A binder for this site on the bacterial HicB-like antitoxin domain protein faced a mixed chemical problem: a loop rich in glycine and proline offered backbone groups and a few hydrophobic side chains, while the neighbouring helical surface placed nonpolar residues among charged ones. All structures and binding outcomes here came from prediction, and none was measured.

Target sequence: MKDVNYYDALPWEVQIERDLRKDGSIYYVARHPEFGPVSGPIGTGSTPEEALVELREARRSLIRVLLERGDSIPDPRPVKAAVS

Starting antibody Fv: VH: EVKLHQSGAELVNPGASVKISCKAPGYLFDGVYTEWVKQRPGHGLEWIGEILIHKGHTNYNEKFKDKATFTADTSSNTAYMQLSSLTSDDSAVYYCAKLGFAYWGQGTTVTVSS VL: DIELTQSPSSMYASLGERVTITCKASQDVEQYLNWFQQKPGKSPKTLIYHSDKLEDGVPSRFSGSGSGQDYSLIISSLEFEDMGIYYCLQDQSKPPTFGGGTKLELK

Structure prediction before any mutation:
Amino acid sequence: MKDVNYYDALPWEVQIERDLRKDGSIYYVARHPEFGPVSGPIGTGSTPEEALVELREARRSLIRVLLERGDSIPDPRPVKAAVS
Amino acid sequence: EVKLHQSGAELVNPGASVKISCKAPGYLFDGVYTEWVKQRPGHGLEWIGEILIHKGHTNYNEKFKDKATFTADTSSNTAYMQLSSLTSDDSAVYYCAKLGFAYWGQGTTVTVSS
Amino acid sequence: DIELTQSPSSMYASLGERVTITCKASQDVEQYLNWFQQKPGKSPKTLIYHSDKLEDGVPSRFSGSGSGQDYSLIISSLEFEDMGIYYCLQDQSKPPTFGGGTKLELK
Repeated sequence: MKDVNYYDALPWEVQIERDLRKDGSIYYVARHPEFGPVSGPIGTGSTPEEALVELREARRSLIRVLLERGDSIPDPRPVKAAVS
Repeated sequence: EVKLHQSGAELVNPGASVKISCKAPGYLFDGVYTEWVKQRPGHGLEWIGEILIHKGHTNYNEKFKDKATFTADTSSNTAYMQLSSLTSDDSAVYYCAKLGFAYWGQGTTVTVSS
Repeated sequence: DIELTQSPSSMYASLGERVTITCKASQDVEQYLNWFQQKPGKSPKTLIYHSDKLEDGVPSRFSGSGSGQDYSLIISSLEFEDMGIYYCLQDQSKPPTFGGGTKLELK
């Protein structure tokens, strides 16, 4: 059975952007494009590393909800298998 | 079952403000945006913006930047949208949504009296 | 902003008929196009995401197709519960934008 750990281990692409808080301080926003531009998990932090940690926690939480509902989960793997 | 629950209908005076709530179930929706949408007859559906509840990170449609303000209460997993300086153009049904608009709230009707 | 033009704005159809609703984007939305149904007094309900993927729990008579700027929602055999207003939405870029809607009424 495919569980949260199975999907969490897939090769998700990461996009990180730098942004500004209202007080002018810098923070980072990380996302996985495979979930689409609007619906995916978001991680934020004062460093890219913090944003990535938060992104993983958000991804795991989202996968858990999708599995419980029986909803489809994106597959970041290529459609074609690699030639060995 | 996952459902978004919005606060009730509002009848308000011009120039006033109103605050609409949207409660999502539990911590399982941490880390995804809550979206806000406006619906008026004849003007269709318009995206107002979004907030990440646990972090307060926001993105606003430029059209609504001076009209809407997003806040959140992480302990109750609730997003809020405040609409300010209300006019008749603000009379609409307002929705929250999550997961790329897969889940919608029931809508909150705001009526600005004449 | 990306403009979405739906056609037709309204239509009448009979039970069992095939219905096609179109949505044309002002630029390529790379299949980030979704379809929603809204019944009177109700919130929108997602039918199709990513141009042609059926949301869980949506009847198989609904399907979507398209790429680039041109997209379609198809109901293969209209049923009474399919009456309502249908919207397309692009979420390829922010702000996400909606089509003007197509009102589907029983003939």

Residues were numbered sequentially along each chain, not by an antibody scheme. Initially, heavy-chain Gly31, Tyr33 and Leu52 met target Ile42, while both antibody chains touched target Val38. Each mutant was built from and compared with the reference, meaning the best design so far.

## Mutant 1

Heavy-chain L28A, L52M and Y103V were flagged for a predicted affinity loss. Leu28 had grazed target Val65, Leu52 had rested against target Ile42, and Tyr103 had hydrogen-bonded to target Asp71. The mutant could not be placed reliably, and no single mutation could be blamed.

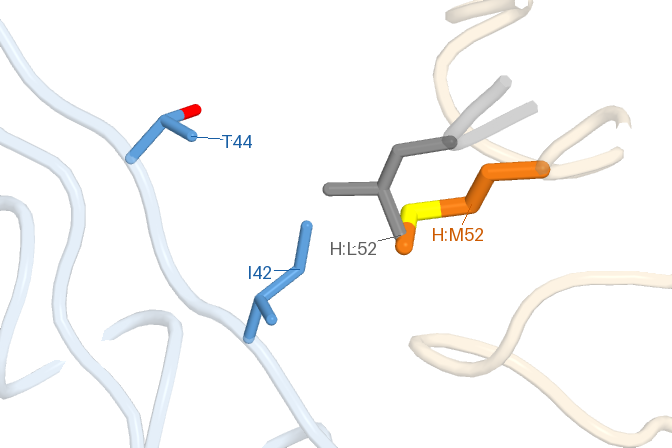
Heavy-chain L52M beside target Ile42 and Thr44, with the old side chain gray, the new one orange and target residues blue. Each close-up shows one of several predicted models, with close polar atoms joined by dashes; the discussion ignores those that don't recur across predictions.

## Mutant 2

For heavy-chain Y33P with light-chain D91T and Q92N, tighter binding was computed. Pro33 kept tyrosine's contact with target Ile42 and added target Ser39. Thr91 gave up aspartate's packing against target Val38, and position 92 still only brushed target Pro37. The antibody shifted, bringing heavy-chain Glu35 against target Ser39, and heavy-chain Trp47 and Glu50 against target Val38. The compact proline may have let the target loop settle closer. All three mutations entered the reference.

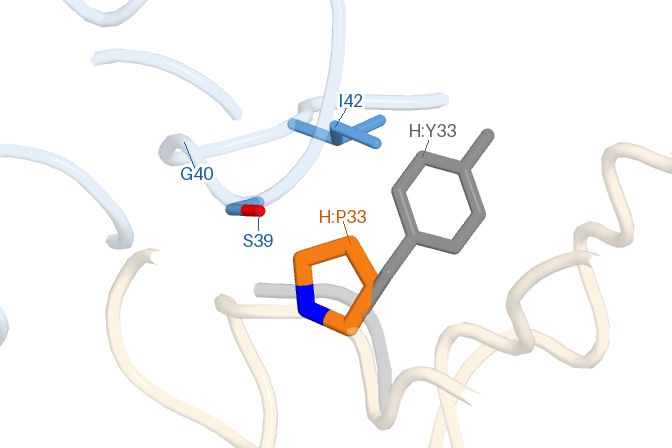
Heavy-chain Y33P beside target Ser39, Gly40 and Ile42.

## Mutant 3

According to the prediction, heavy-chain E50Y and L52G with light-chain Y49S bound far worse than the reference. Glu50 and Tyr49 had hydrogen-bonded to the target backbone at Ser39 and Ser72, respectively, and Leu52 had covered target Ile42. No dependable complex emerged, perhaps because polar and nonpolar supports were disturbed together.

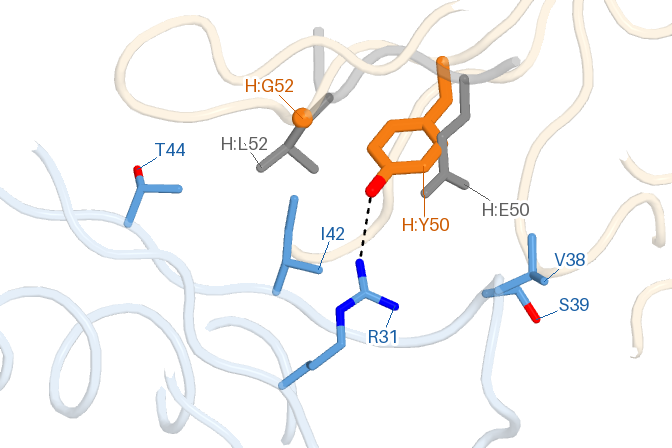
Heavy-chain E50Y and L52G near target Val38, Ser39 and Ile42.

## Mutant 4

Given heavy-chain Y103F with light-chain E30R and S93A, binding was expected to be about the same, so the reference stood. Without the hydroxyl, Phe103 lost the hydrogen bond to target Arg69 and most of the packing, suggesting that these were dispensable. Both light-chain positions had made only marginal contact.

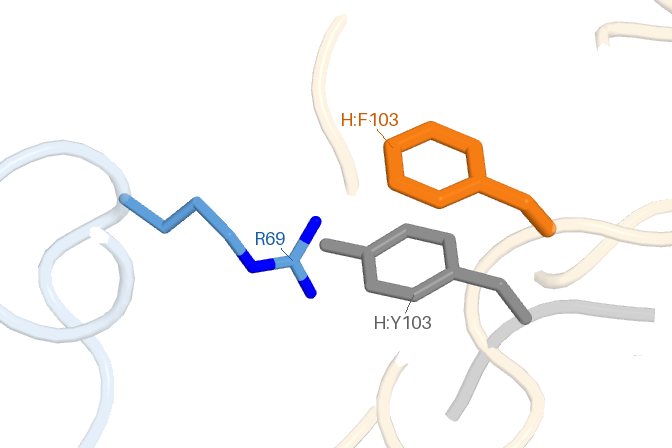
Heavy-chain Y103F beside target Arg69.

## Mutant 5

Light-chain E55D roughly retained the reference's predicted affinity and was not adopted. The shorter aspartate lost the salt bridge to target Arg69 while staying near the like charge of target Asp71. That bridge apparently contributed little, as often happens when water competes for charged groups.

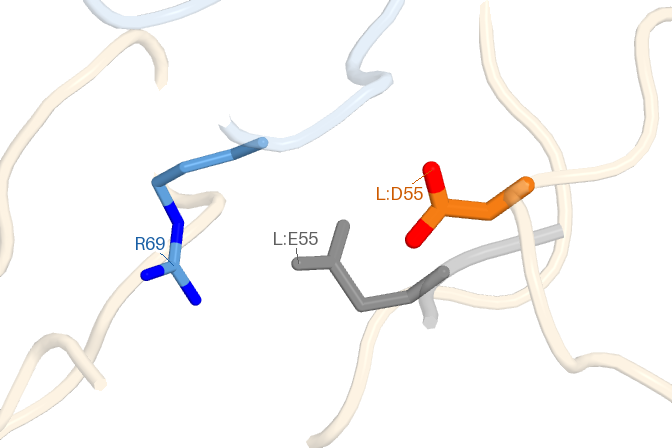
Light-chain E55D beside target Arg69.

## Mutant 6

The modelled consequence of heavy-chain G31A with light-chain Y49H and S93Q was weakened binding. Gly31 had shared a backbone hydrogen bond with target Ile42, whereas alanine made only glancing contacts, possibly because its methyl group prevented close approach. His49 lost the bond to the backbone of target Ser72, and Gln93 found no stable partner. Heavy-chain Trp47 and Glu50 also let go of target Val38.

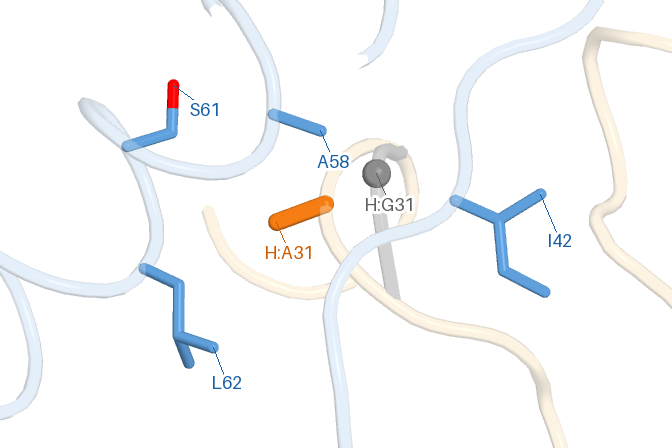
Heavy-chain G31A among target Ile42, Ala58, Ser61 and Leu62.

## Mutant 7

The prediction flagged heavy-chain V32L for a loss of affinity. Leucine lay against target Leu62 just as valine had, and heavy-chain Glu35 and Phe101 even gained packing with target Val38. The contacts did not explain the loss.

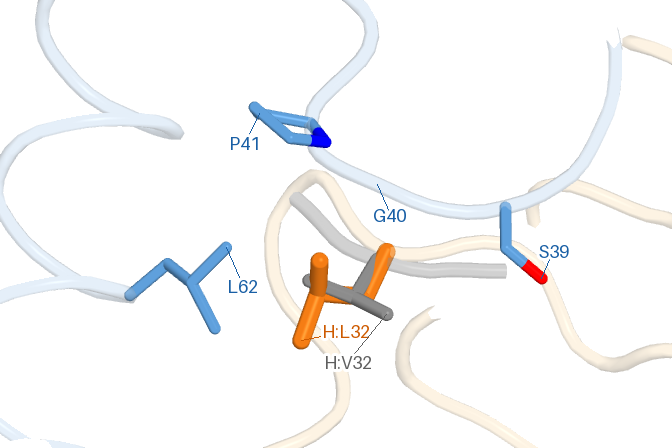
Heavy-chain V32L near target Gly40, Pro41 and Leu62.

## Mutant 8

Essentially unaltered binding was computed for heavy-chain F29R, V32I and Y103H, and the reference remained. Ile32 kept target Leu62 and added target Pro41. Isoleucine shares valine's beta branching, which may suit this position better than leucine's shape. Position 29 had no lasting contact before or after, and His103 lost target Arg69, again without evident cost.

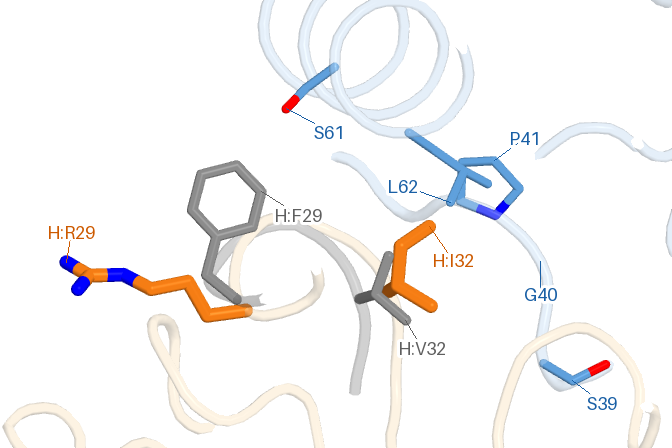
Heavy-chain V32I and F29R near target Pro41, Ser61 and Leu62.

## Mutant 9

The mutant with heavy-chain G31V and P33L and light-chain S93A was predicted to bind far worse than the reference. Gly31 had bonded to the backbone of target Ile42, and Pro33 had fitted against target Ser39 and Ile42. No reliable arrangement was found. Since S93A had been tolerated in mutant 4, crowding by the larger heavy-chain residues seemed the likelier cause.

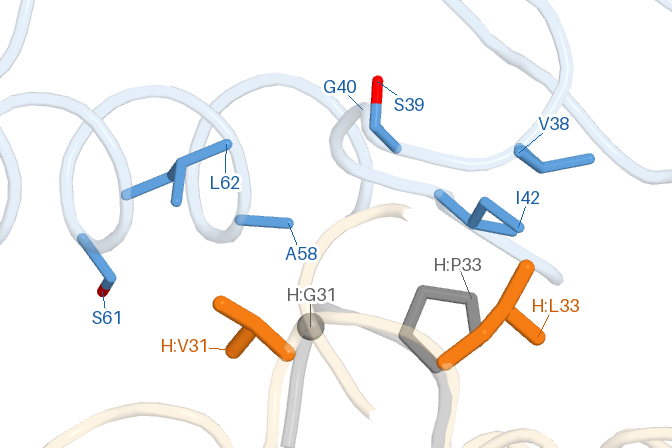
Heavy-chain G31V and P33L near target Ser39, Ile42 and Leu62.

## Mutant 10

Given heavy-chain L52S alone, greatly diminished binding was expected. Leucine had supplied a hydrophobic partner for target Ile42, which small, polar serine could hardly replace. The mutant's placement was uncertain, but this isolated mutation marked Leu52 as a probable anchor.

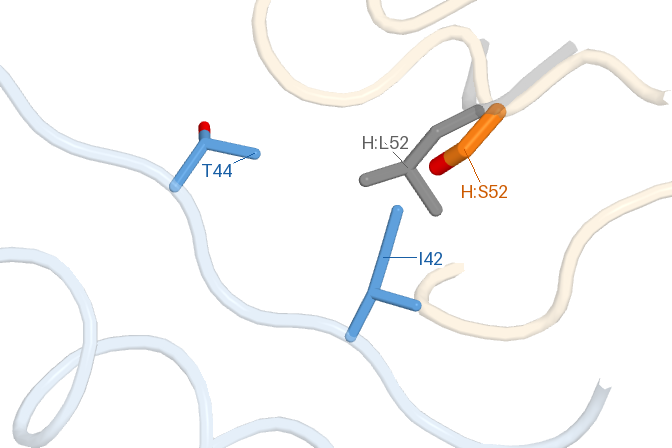
Heavy-chain L52S beside target Ile42 and Thr44.

## Mutant 11

With heavy-chain K55W and light-chain Y49H and K53H, predicted affinity fell below the reference. Trp55 gained packing against target Thr44, but His49 lost the backbone bond to target Ser72, which position 53 still only skimmed. Heavy-chain Glu35 and Glu50 also lost contacts with target Ser39. The added aromatic surface apparently did not compensate.

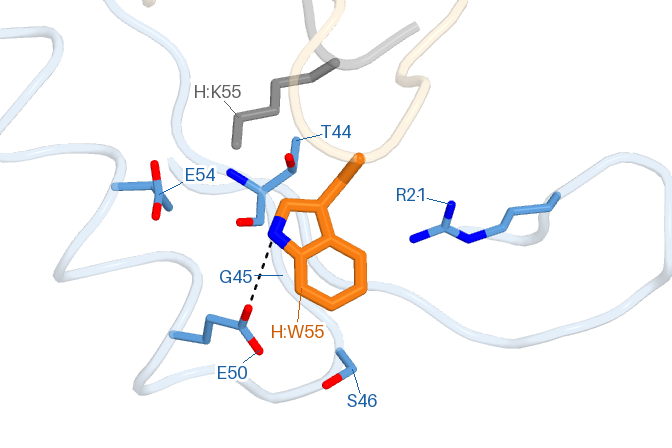
Heavy-chain K55W near target Thr44 and Glu54.

## Mutant 12

Heavy-chain L28W, E35D and Y103F weakened binding in the model. Trp28 lost leucine's contact with target Val65. Glu35 had hydrogen-bonded to both backbone and side chain of target Ser39, whereas the shorter Asp35 merely grazed target Val38. Phe103 still leaned on target Arg69 and had been tolerated before, so suspicion fell on the other two mutations.

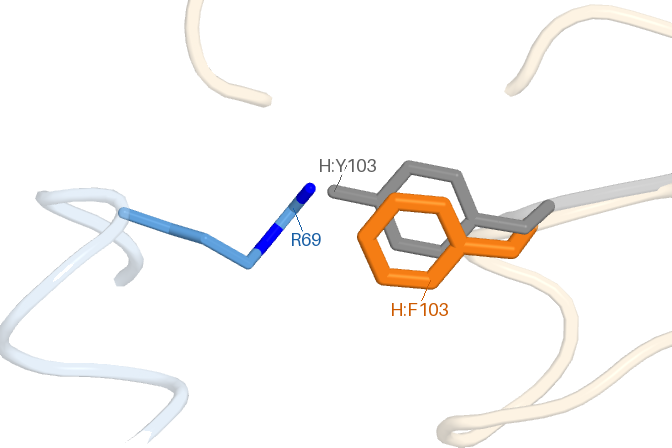
Heavy-chain Y103F next to target Arg69.

## Mutant 13

Heavy-chain E50D was flagged for lower predicted affinity. Glu50 had lain against target Val38 and bonded to the backbone of target Ser39. Aspartate kept the charge with one methylene fewer, suggesting that reach mattered, although no trustworthy structure was available to confirm this.

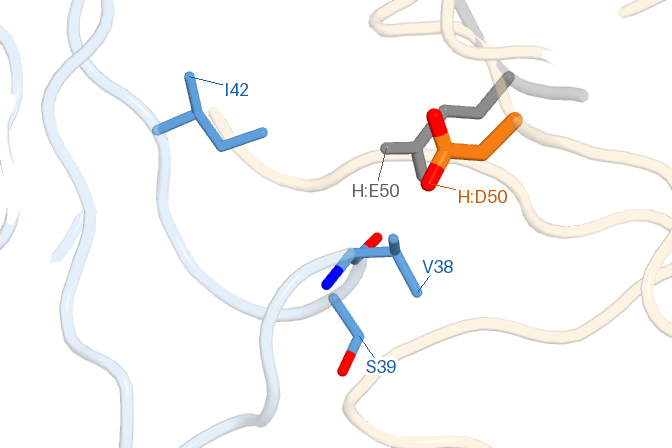
Heavy-chain E50D near target Val38, Ser39 and Ile42.

## Mutant 14

For light-chain S93A, K94Y and P96A, much tighter binding was computed. Lys94 had scarcely reached target Pro37, but Tyr94 packed against target Val38, plausibly giving that nonpolar residue an aromatic cover. Both alanines touched the same valine lightly, Ala96 less closely than proline had. Light-chain Glu30 gained a salt bridge to target Arg77, light-chain Tyr32 bonded to the backbone of target Pro33, and heavy-chain Phe101 met target Ser39, although heavy-chain Glu50 lost its contacts. All three mutations entered the reference and shared the credit.

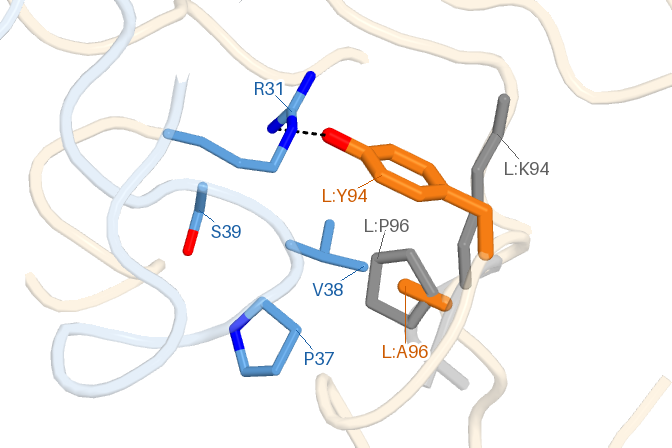
Light-chain K94Y and P96A near target Pro37, Val38 and Ser39.

## Mutant 15

According to the prediction, light-chain Y32F bound better than the reference, and it was carried forward. Removing the hydroxyl sacrificed the bond to the backbone of target Pro33, but the ring added target Phe35 to its contacts with target Glu34, Gly36 and Pro37. Light-chain Tyr94 also gained packing and a backbone bond at target Pro37. With no hydroxyl to satisfy, the ring at position 32 may have seated more snugly.

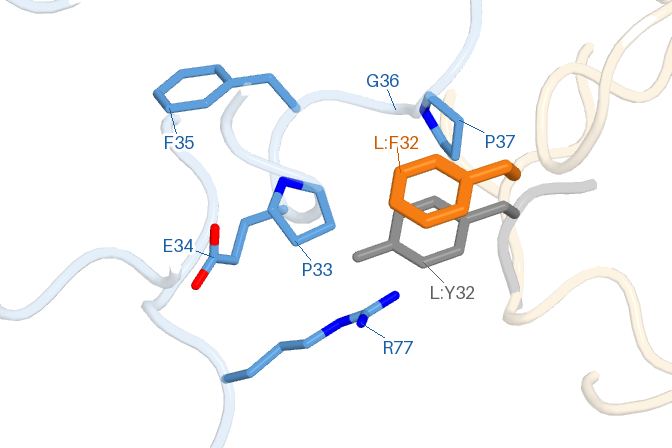
Light-chain Y32F beside target Pro33 through Pro37.

## Mutant 16

Given heavy-chain G100R with light-chain E30D and T91K, little change in binding was expected, and the reference stood. Arg100 formed a salt bridge with target Asp71 but approached the like charge of target Arg69. Asp30 lost the bridge to target Arg77, and Lys91 kept its packing on target Val38 without the backbone bond. Gains and losses may have cancelled.

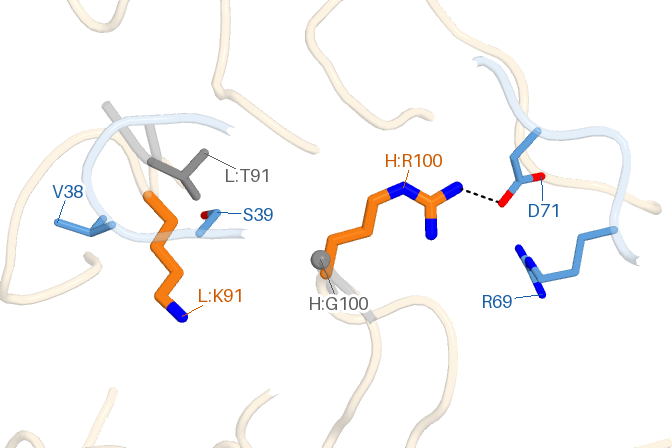
Light-chain T91K and heavy-chain G100R near target Val38, Arg69 and Asp71.

## Mutant 17

With heavy-chain P33T and L99E and light-chain D56P, predicted affinity dropped far below the reference. Thr33 lost target Ser39 and only brushed target Ile42. Glu99 loosened leucine's hold on target Val65 and Arg69, possibly because a carboxylate suited that packing poorly despite the nearby positive charge. Position 56 stayed peripheral, while heavy-chain Val32, Glu35 and Trp47 also lost packing.

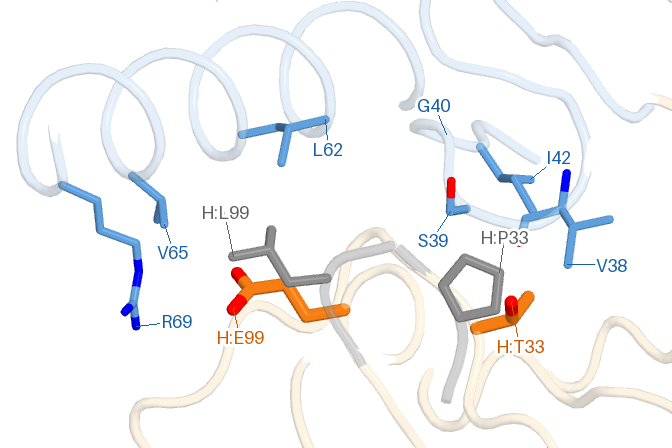
Heavy-chain L99E and P33T near target Ser39, Ile42, Val65 and Arg69.

## Mutant 18

The computed consequence of light-chain F32Y, T91Y and A96L was greatly weakened binding. Tyr32 traded broad packing for its former bond to target Pro33. Tyr91 and Leu96 both contacted target Val38, but the backbone bond from position 91 disappeared. The antibody shifted, and heavy-chain Pro33, Glu35 and Trp47 lost packing at target Ser39 or Val38, suggesting that the larger residues overfilled the pocket.

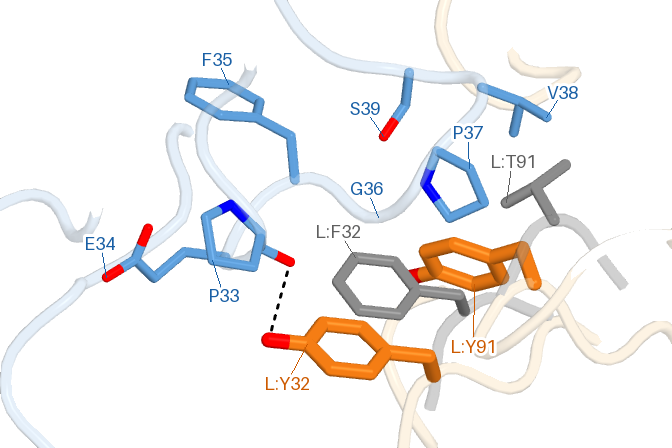
Light-chain F32Y and T91Y beside target Pro33 through Ser39.

## What the predictions favored

The best design was mutant 15, predicted to bind far better than the start, with a confidently modelled interface. It carried heavy-chain Y33P and light-chain Y32F, D91T, Q92N, S93A, K94Y and P96A.

Final sequence: VH: EVKLHQSGAELVNPGASVKISCKAPGYLFDGVPTEWVKQRPGHGLEWIGEILIHKGHTNYNEKFKDKATFTADTSSNTAYMQLSSLTSDDSAVYYCAKLGFAYWGQGTTVTVSS VL: DIELTQSPSSMYASLGERVTITCKASQDVEQFLNWFQQKPGKSPKTLIYHSDKLEDGVPSRFSGSGSGQDYSLIISSLEFEDMGIYYCLQTNAYPATFGGGTKLELK

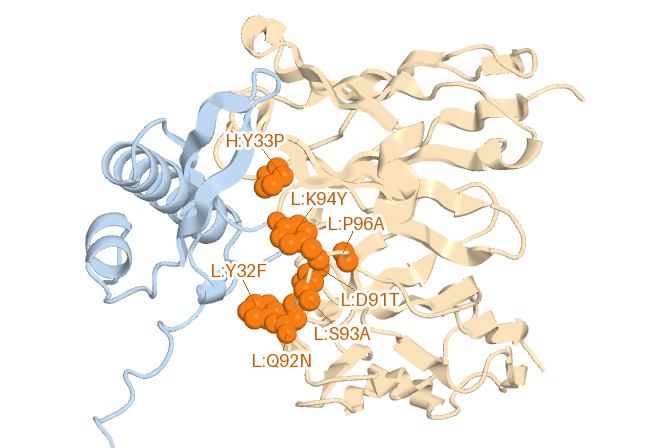
The final complex, with the target pale blue, the binder pale orange and side chains that differ from the start as orange spheres.

The predictions favored a close fit around the target segment from Glu34 to Ile42. On the light chain, this meant a nonpolar ring at 32, tyrosine at 94, and small residues at 91 and 96, the last three enclosing target Val38 with heavy-chain Trp47. On the heavy chain, it meant glycine at 31 for backbone pairing, a beta-branched residue at 32, proline at 33, hydrophobic leucines at 52 and 99, and glutamate rather than aspartate at 35 and 50. Single mutations supported the preferences at light-chain 32 and heavy-chain 32, 50 and 52; the rest were inferred from combinations.

The predictions disfavored extra bulk at heavy-chain 31 or crowding around target Val38, polar replacements for the two leucines, and combinations that removed light-chain Tyr49. Polar contacts with target Arg69 could be lost at little predicted cost, so packing and backbone hydrogen bonds along the target loop deserved priority.